# A helical minibinder for RecQ mediated genome instability 2

The starting design was a 64-residue minibinder that lay with its first and third helices against RecQ mediated genome instability 2 from Cottales.

Target: MDDAVRKRPPPVKVMSGQLRAAESRDAVDSGDGWALRLAGGRSLRVSLVWMQGTVLEVQPERNTVTLLDETGTFAVLGVNNIPRGKPCLAQGKYVMVMGVVMAVSPEPVIRAVKMADLSELAGLHRRMWKLEVEDLQQVLA

Starting design: MDERNLEAKRELYEYYKSGELTFDNADFILKEIVKKYDLDDDETKSVAIYLAFRLAELEWIKYN

Modelled complex:
Amino acid sequence: MDDAVRKRPPPVKVMSGQLRAAESRDAVDSGDGWALRLAGGRSLRVSLVWMQGTVLEVQPERNTVTLLDETGTFAVLGVNNIPRGKPCLAQGKYVMVMGVVMAVSPEPVIRAVKMADLSELAGLHRRMWKLEVEDLQQVLA
Amino acid sequence: MDERNLEAKRELYEYYKSGELTFDNADFILKEIVKKYDLDDDETKSVAIYLAFRLAELEWIKYN
């Protein structure tokens, strides 16, 4: 039986606005990732994340796409380097990305590991996303 | 009240994180959790919905 303990922990669902407000780990501890500030003074460390958003801009020459979620914009790097390929990215598509947080301010930056096109049911996914984020983070914090 | 519901979700998360949660055993795990934490109907619905998200995530991670 493979040792699942050595696998990466599951990604954390986050909103772009939470990343933008996150605290750097450099000054607080041995510093791997960022700390999200949650309601009630709680915090949650993040590095590998799930995010969803609408494609605002595709910059293929820069290997980058800009996405918009309910709380703001974020940049996704490395979209041409995803091992199983990326979905067809175009303005207006609704996508989900799994990736590693590279920067949080002034605009969050994620390096893509996986992406999927959620456009077929975008309205439903968009309406549910914030709830999914909050539901999971309540458990993790 | 809210605390036992949250504890139930935390235990489910550990099954999910460890890789022990599967589509085949999800119903059994839910029933055991409901019994262990003495969840009422509303709490059970909340935990069941939470579990459904974890199962959907498992499928997506495996499929991709």

In the binder's first helix, Leu6, Lys9 and Tyr13 gathered around target Val139, and Lys9 formed a salt bridge with target Asp135. In the third, Tyr50 also met Val139, Glu57 paired with target Lys13, and Trp60 and Ile61 rested on target Trp50.

All structures and outcomes here were computed, and none was checked in the laboratory. Each mutant was built on, and compared with, the best design so far, called the reference.

## The two contact helices

The mutant p.Arg10Trp + p.Glu57Leu was predicted to be severely damaging. No reliable pose emerged. Binder Arg10 had only grazed the target's C-terminus, whereas Glu57 had paired with target Lys13. Leucine cannot form that salt bridge, although either mutation could have been responsible.

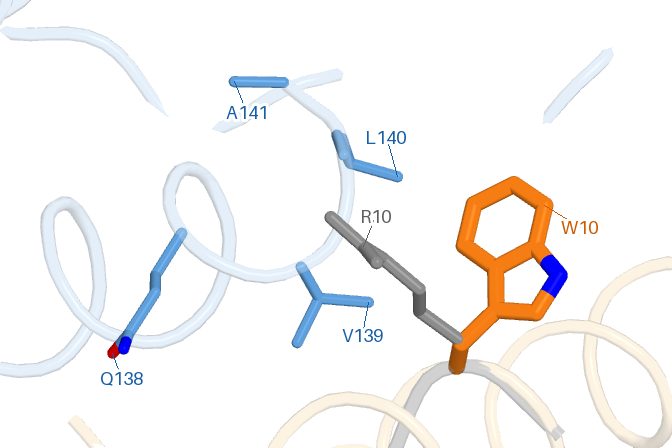
Binder p.Arg10Trp, overlaid on the earlier pose near target Gln138 to Ala141, with the old side chain gray, the new one orange and target residues blue. These views use one predicted model apiece and draw its polar contacts as dashes; the text follows the consensus of the predictions, so the two can differ.

With p.Glu43Gln + p.Trp60His, predicted binding improved, and this became the reference. Position 43 made no lasting contact in either form. The smaller His60 gave up target Ala116 but kept Trp50 and Met96, and added a backbone hydrogen bond to Lys114, which may have contributed to the gain.

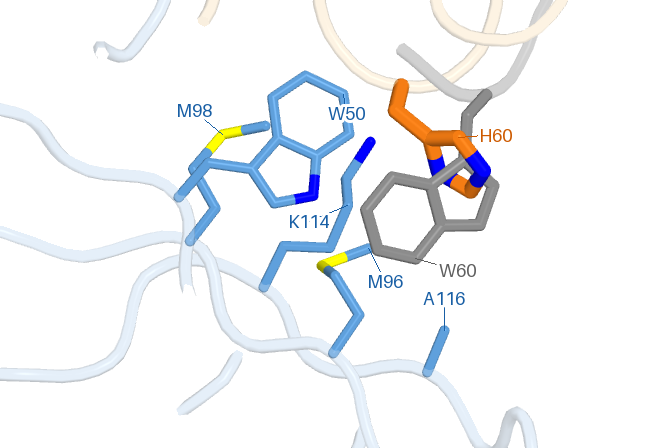
Binder p.Trp60His beside target Trp50, Met96, Lys114 and Ala116.

The combination p.Tyr16Phe + p.Tyr50Trp + p.Phe53Leu was far inferior by the score. Binder Phe16 still lay on target Pro10, and the new tryptophan kept target Val139 while hydrogen bonding to Asp135. Leu53, however, lost the phenylalanine's hold on target Met128 and Glu132, a possible source of the penalty.

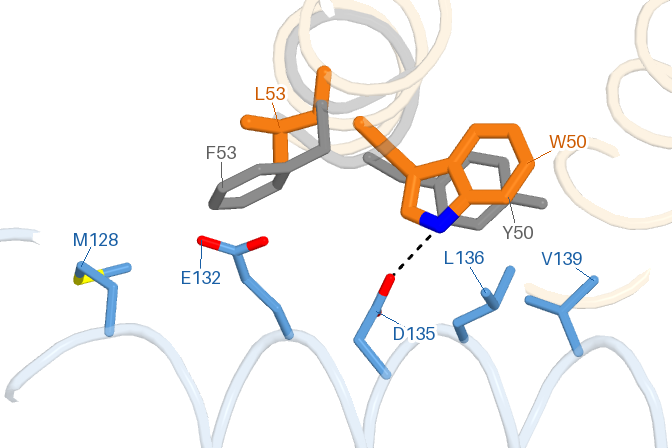
Binder p.Tyr50Trp + p.Phe53Leu with target Met128, Glu132, Asp135 and Val139.

## Around the target's C-terminal helix

Next, p.Leu6Phe + p.Lys9Leu was predicted to impair binding greatly. The binder adopted a different pose, in which these positions left target Asp135, Gln138 and Val139 for Leu124, Arg127 and Met128. Losing the lysine's salt bridge may have freed the now more hydrophobic helix to settle elsewhere.

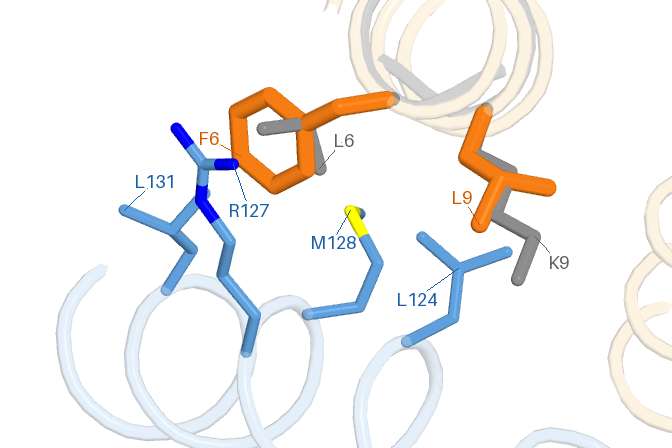
Binder p.Leu6Phe + p.Lys9Leu near target Leu124, Arg127 and Met128, with the old binder overlaid on the new pose.

A heavy predicted loss also followed p.Lys9Tyr + p.Arg10Lys. The binder could not be placed with confidence. Position 10 remained positive, but tyrosine at position 9 offered no charge to target Asp135.

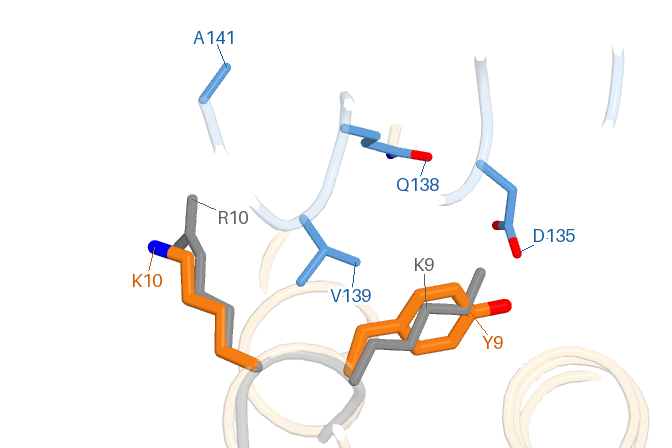
Binder p.Lys9Tyr + p.Arg10Lys, overlaid on the earlier pose near target Asp135 and Val139.

The pair p.Arg10Glu + p.Tyr13Glu was predicted to be highly damaging. Again the pose was uncertain. Binder Tyr13 had covered target Pro10, Leu136, Val139 and Leu140, a nonpolar patch that presumably suited a ring better than a carboxylate.

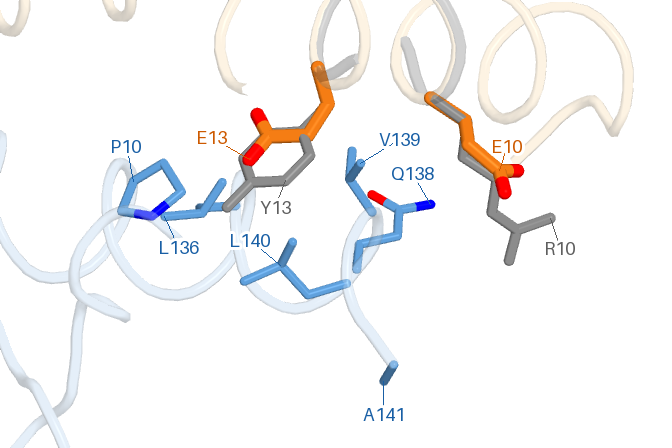
Binder p.Arg10Glu + p.Tyr13Glu, overlaid on the earlier pose near target Pro10, Leu136, Val139 and Leu140.

## The third helix and target Lys13

The mutant p.Glu32Lys + p.Tyr50Phe + p.Glu57Asp was superior by the score and became the reference. Position 32 stayed clear of the target, and the shorter Asp57 preserved the salt bridge to target Lys13. Where tyrosine had packed only on target Val139, Phe50 reached Asp135 and Leu136 too. Removing the hydroxyl may have let the ring sit more closely.

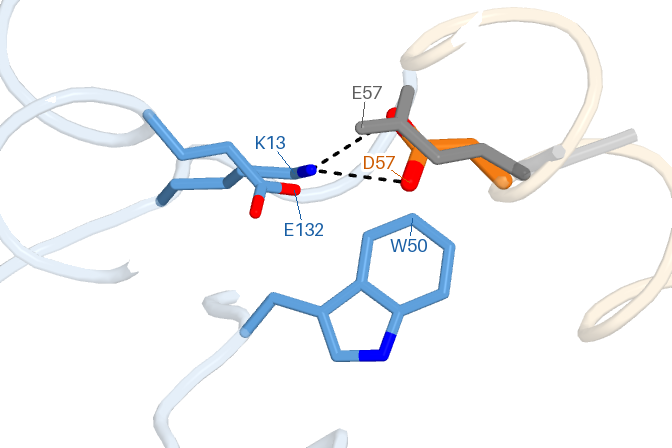
Binder p.Glu57Asp among target Lys13, Trp50 and Glu132.

For p.Phe50Tyr + p.Phe53Arg + p.His60Leu, predicted binding fell sharply. The restored tyrosine lost target Leu136, and Leu60 lost Met96. Binder Arg53 formed a salt bridge with target Asp135 while Lys9 lost its own, suggesting that the two competed for one partner.

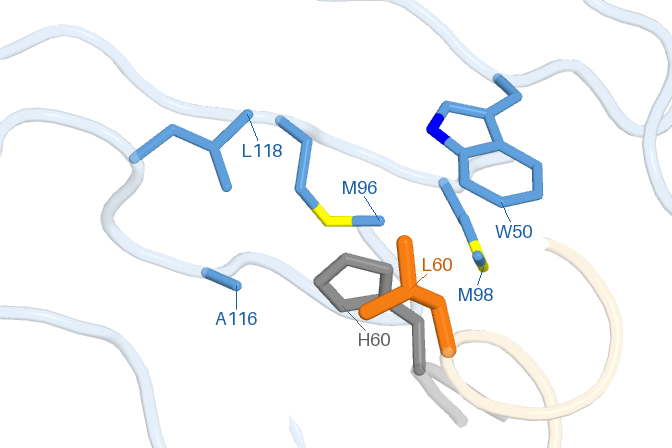
Binder p.His60Leu beside target Trp50, Met96 and Met98.

The pair p.Phe53Ile + p.Ala56Arg was predicted to be advantageous and was carried forward. Ile53 let go of target Met128 but stayed on Glu132. Where alanine had made no steady contact, Arg56 formed a salt bridge with Glu132, which plausibly outweighed its closeness to the positive target Lys13.

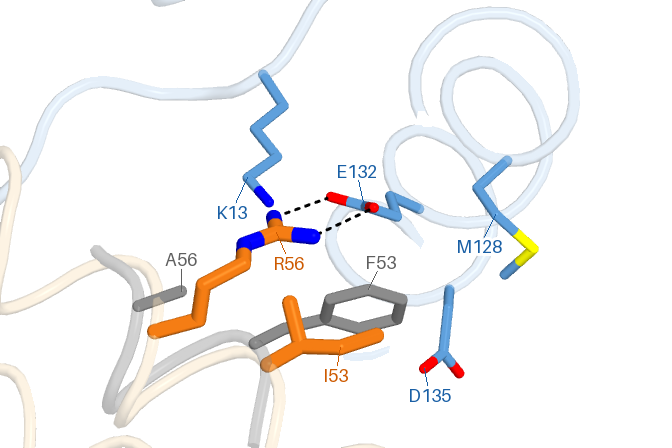
Binder p.Phe53Ile + p.Ala56Arg with target Lys13, Met128 and Glu132.

The combination p.Lys9His + p.Arg10Met + p.Asp57Trp was greatly inferior by the score. No dependable pose was found. By then, binder Arg10 in the reference was hydrogen bonding to the backbone of target Val139 and Ala141. This mutant removed that side chain along with the salt-bridge partners of target Asp135 and Lys13.

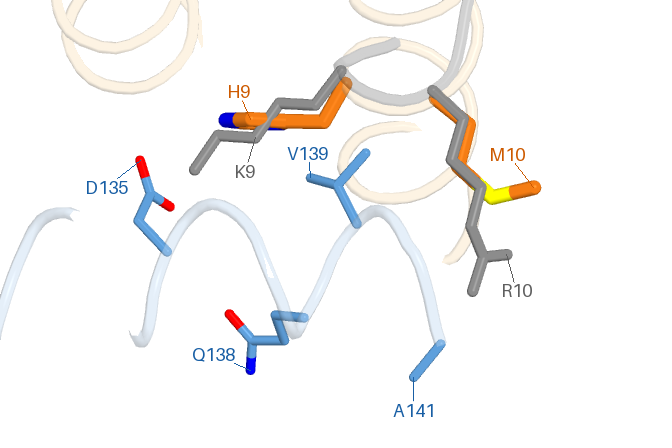
Binder p.Lys9His + p.Arg10Met, overlaid on the earlier pose near target Asp135, Val139 and Ala141.

Introducing p.Asp57Trp + p.His60Tyr was predicted to impair binding severely. Trp57 found new partners in target Leu118, His125 and Glu132 but could not pair with Lys13, and Tyr60 left target Trp50. The pose shifted, perhaps to fit the larger rings, and binder Leu6 and Arg10 came off target Val139.

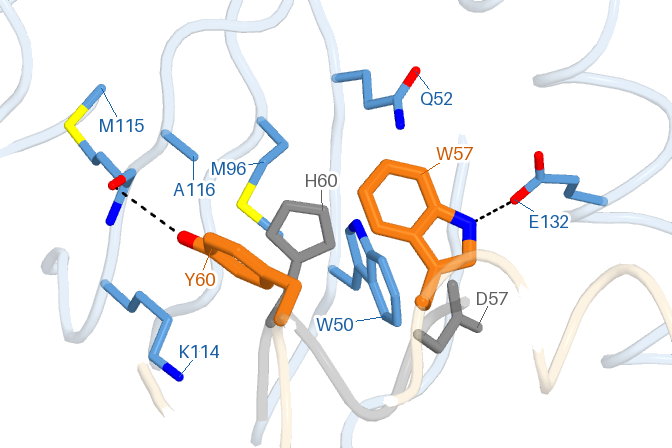
Binder p.Asp57Trp + p.His60Tyr near target Trp50, Met96, Lys114 and Glu132.

## The middle and edges of the interface

The mutant p.Arg10Tyr + p.Tyr16Glu + p.Tyr63His was predicted to be strongly damaging. Tyr10 still touched target Val139 but lacked the arginine's hydrogen bonds to the backbone. Glu16 stayed on target Pro10, and position 63 lost only a glancing contact with Arg84. Binder His60 also lost target Met96 and Lys114, so the cost may have been spread across the interface.

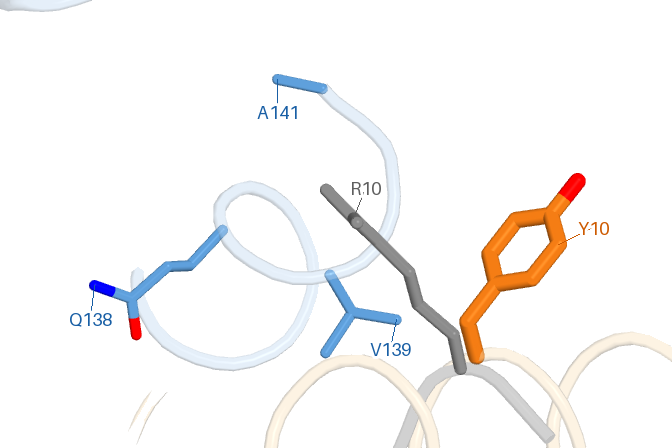
Binder p.Arg10Tyr beside target Gln138, Val139 and Ala141.

Predicted binding declined with p.Phe50His + p.Arg54Asn. Asn54 removed a positive charge near target Lys13, and His50 hydrogen bonded to Asp135. Neither apparently made up for losing the phenyl ring's packing on target Leu136 and Val139.

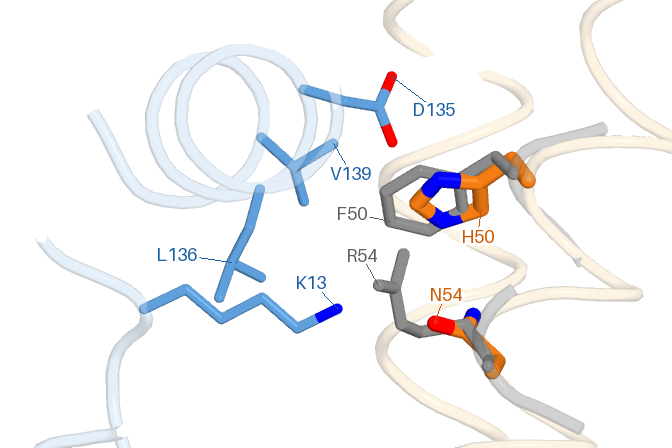
Binder p.Phe50His + p.Arg54Asn with target Lys13, Asp135, Leu136 and Val139.

The triple mutant p.Asn5Val + p.Glu7Lys + p.Ala26Gly was superior by the score and took over as the reference. None of these positions held a steady target contact before or after, so the contacts did not explain the gain.

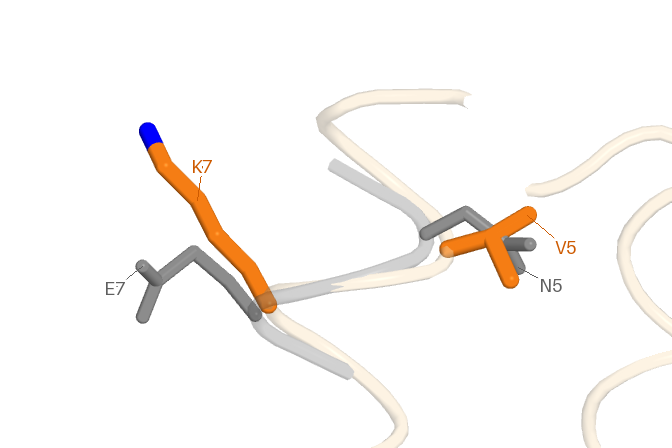
Binder p.Asn5Val + p.Glu7Lys, with no target residue near enough to be drawn.

The pair p.Phe50Tyr + p.Ile61Gln was predicted to impair binding. Tyrosine again failed to engage target Leu136. Gln61 kept target Pro11, Trp50 and the backbone hydrogen bond to Lys114, but lost Met98. Both mutations thus thinned the nonpolar packing, a likely reason for the decline.

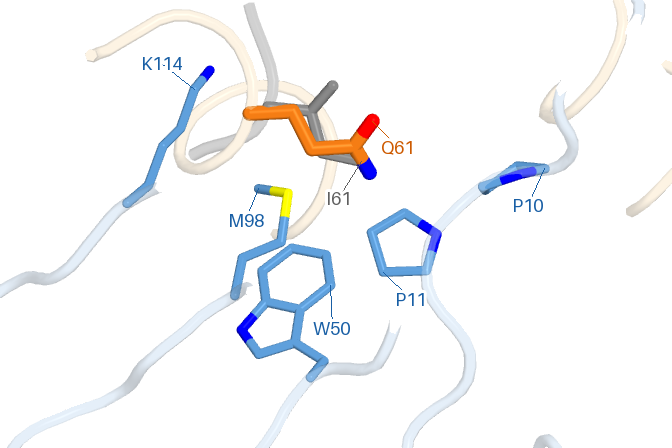
Binder p.Ile61Gln among target Pro11, Trp50, Met98 and Lys114.

The mutant p.Lys9His + p.Asn64Tyr was far inferior by the score. His9 only brushed target Asp135 and Val139, while Tyr64 stayed on Lys114 but lost a backbone hydrogen bond to Arg84. Binder Arg54 took over the salt bridge to Asp135, yet Leu6 and Phe50 both slipped off Val139. Lys9 may therefore have helped to position its neighbours.

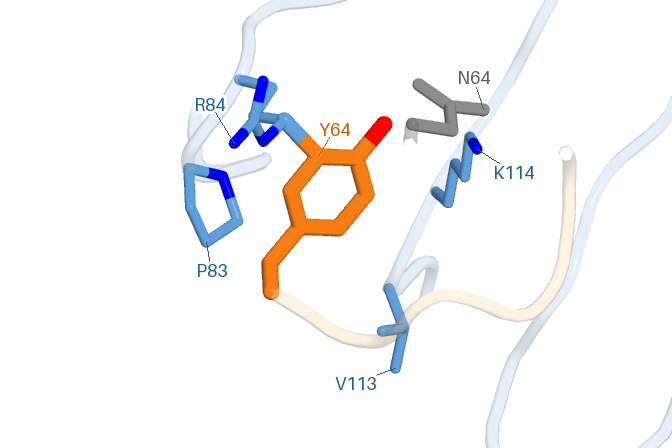
Binder p.Asn64Tyr near target Arg84 and Lys114, with the old binder overlaid on the new pose.

## The whole interface

The best design was the reference completed by p.Asn5Val + p.Glu7Lys + p.Ala26Gly. It also retained p.Glu32Lys + p.Glu43Gln + p.Tyr50Phe + p.Phe53Ile + p.Ala56Arg + p.Glu57Asp + p.Trp60His. It was far superior to the start by the score, and its interface was modelled with confidence.

Final design: MDERVLKAKRELYEYYKSGELTFDNGDFILKKIVKKYDLDDDQTKSVAIFLAIRLRDLEHIKYN

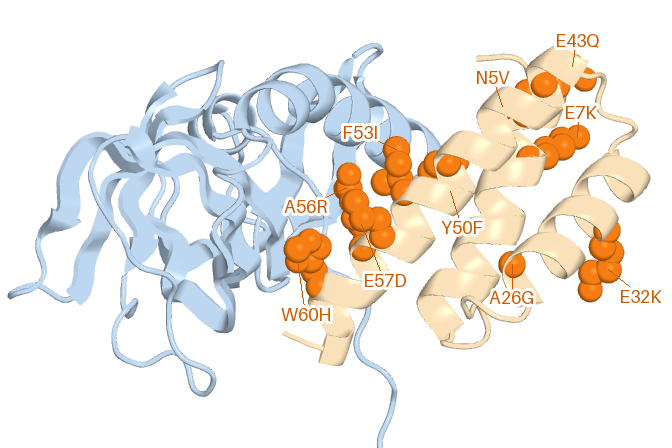
The final complex, with the target pale blue, the binder pale orange and side chains that differ from the start as orange spheres.

Because mutations always came in groups, no single one could be given the credit. Taken together, the predictions favored covering target Leu136, Val139 and Leu140 with binder Leu6, Tyr13 and Phe50. On the target's strands, they favored a compact His60 against Trp50 and Met96, and a nonpolar Ile61 reaching Met98.

Around that packing, they favored well-placed charges: binder Lys9 for target Asp135, Arg10 for the C-terminal backbone, Arg56 for Glu132, and an acid at position 57 for Lys13. They argued against replacing Lys9 or Arg10, putting charge at position 13 or a more polar ring at 50, and trading the acid at 57 for hydrophobic bulk.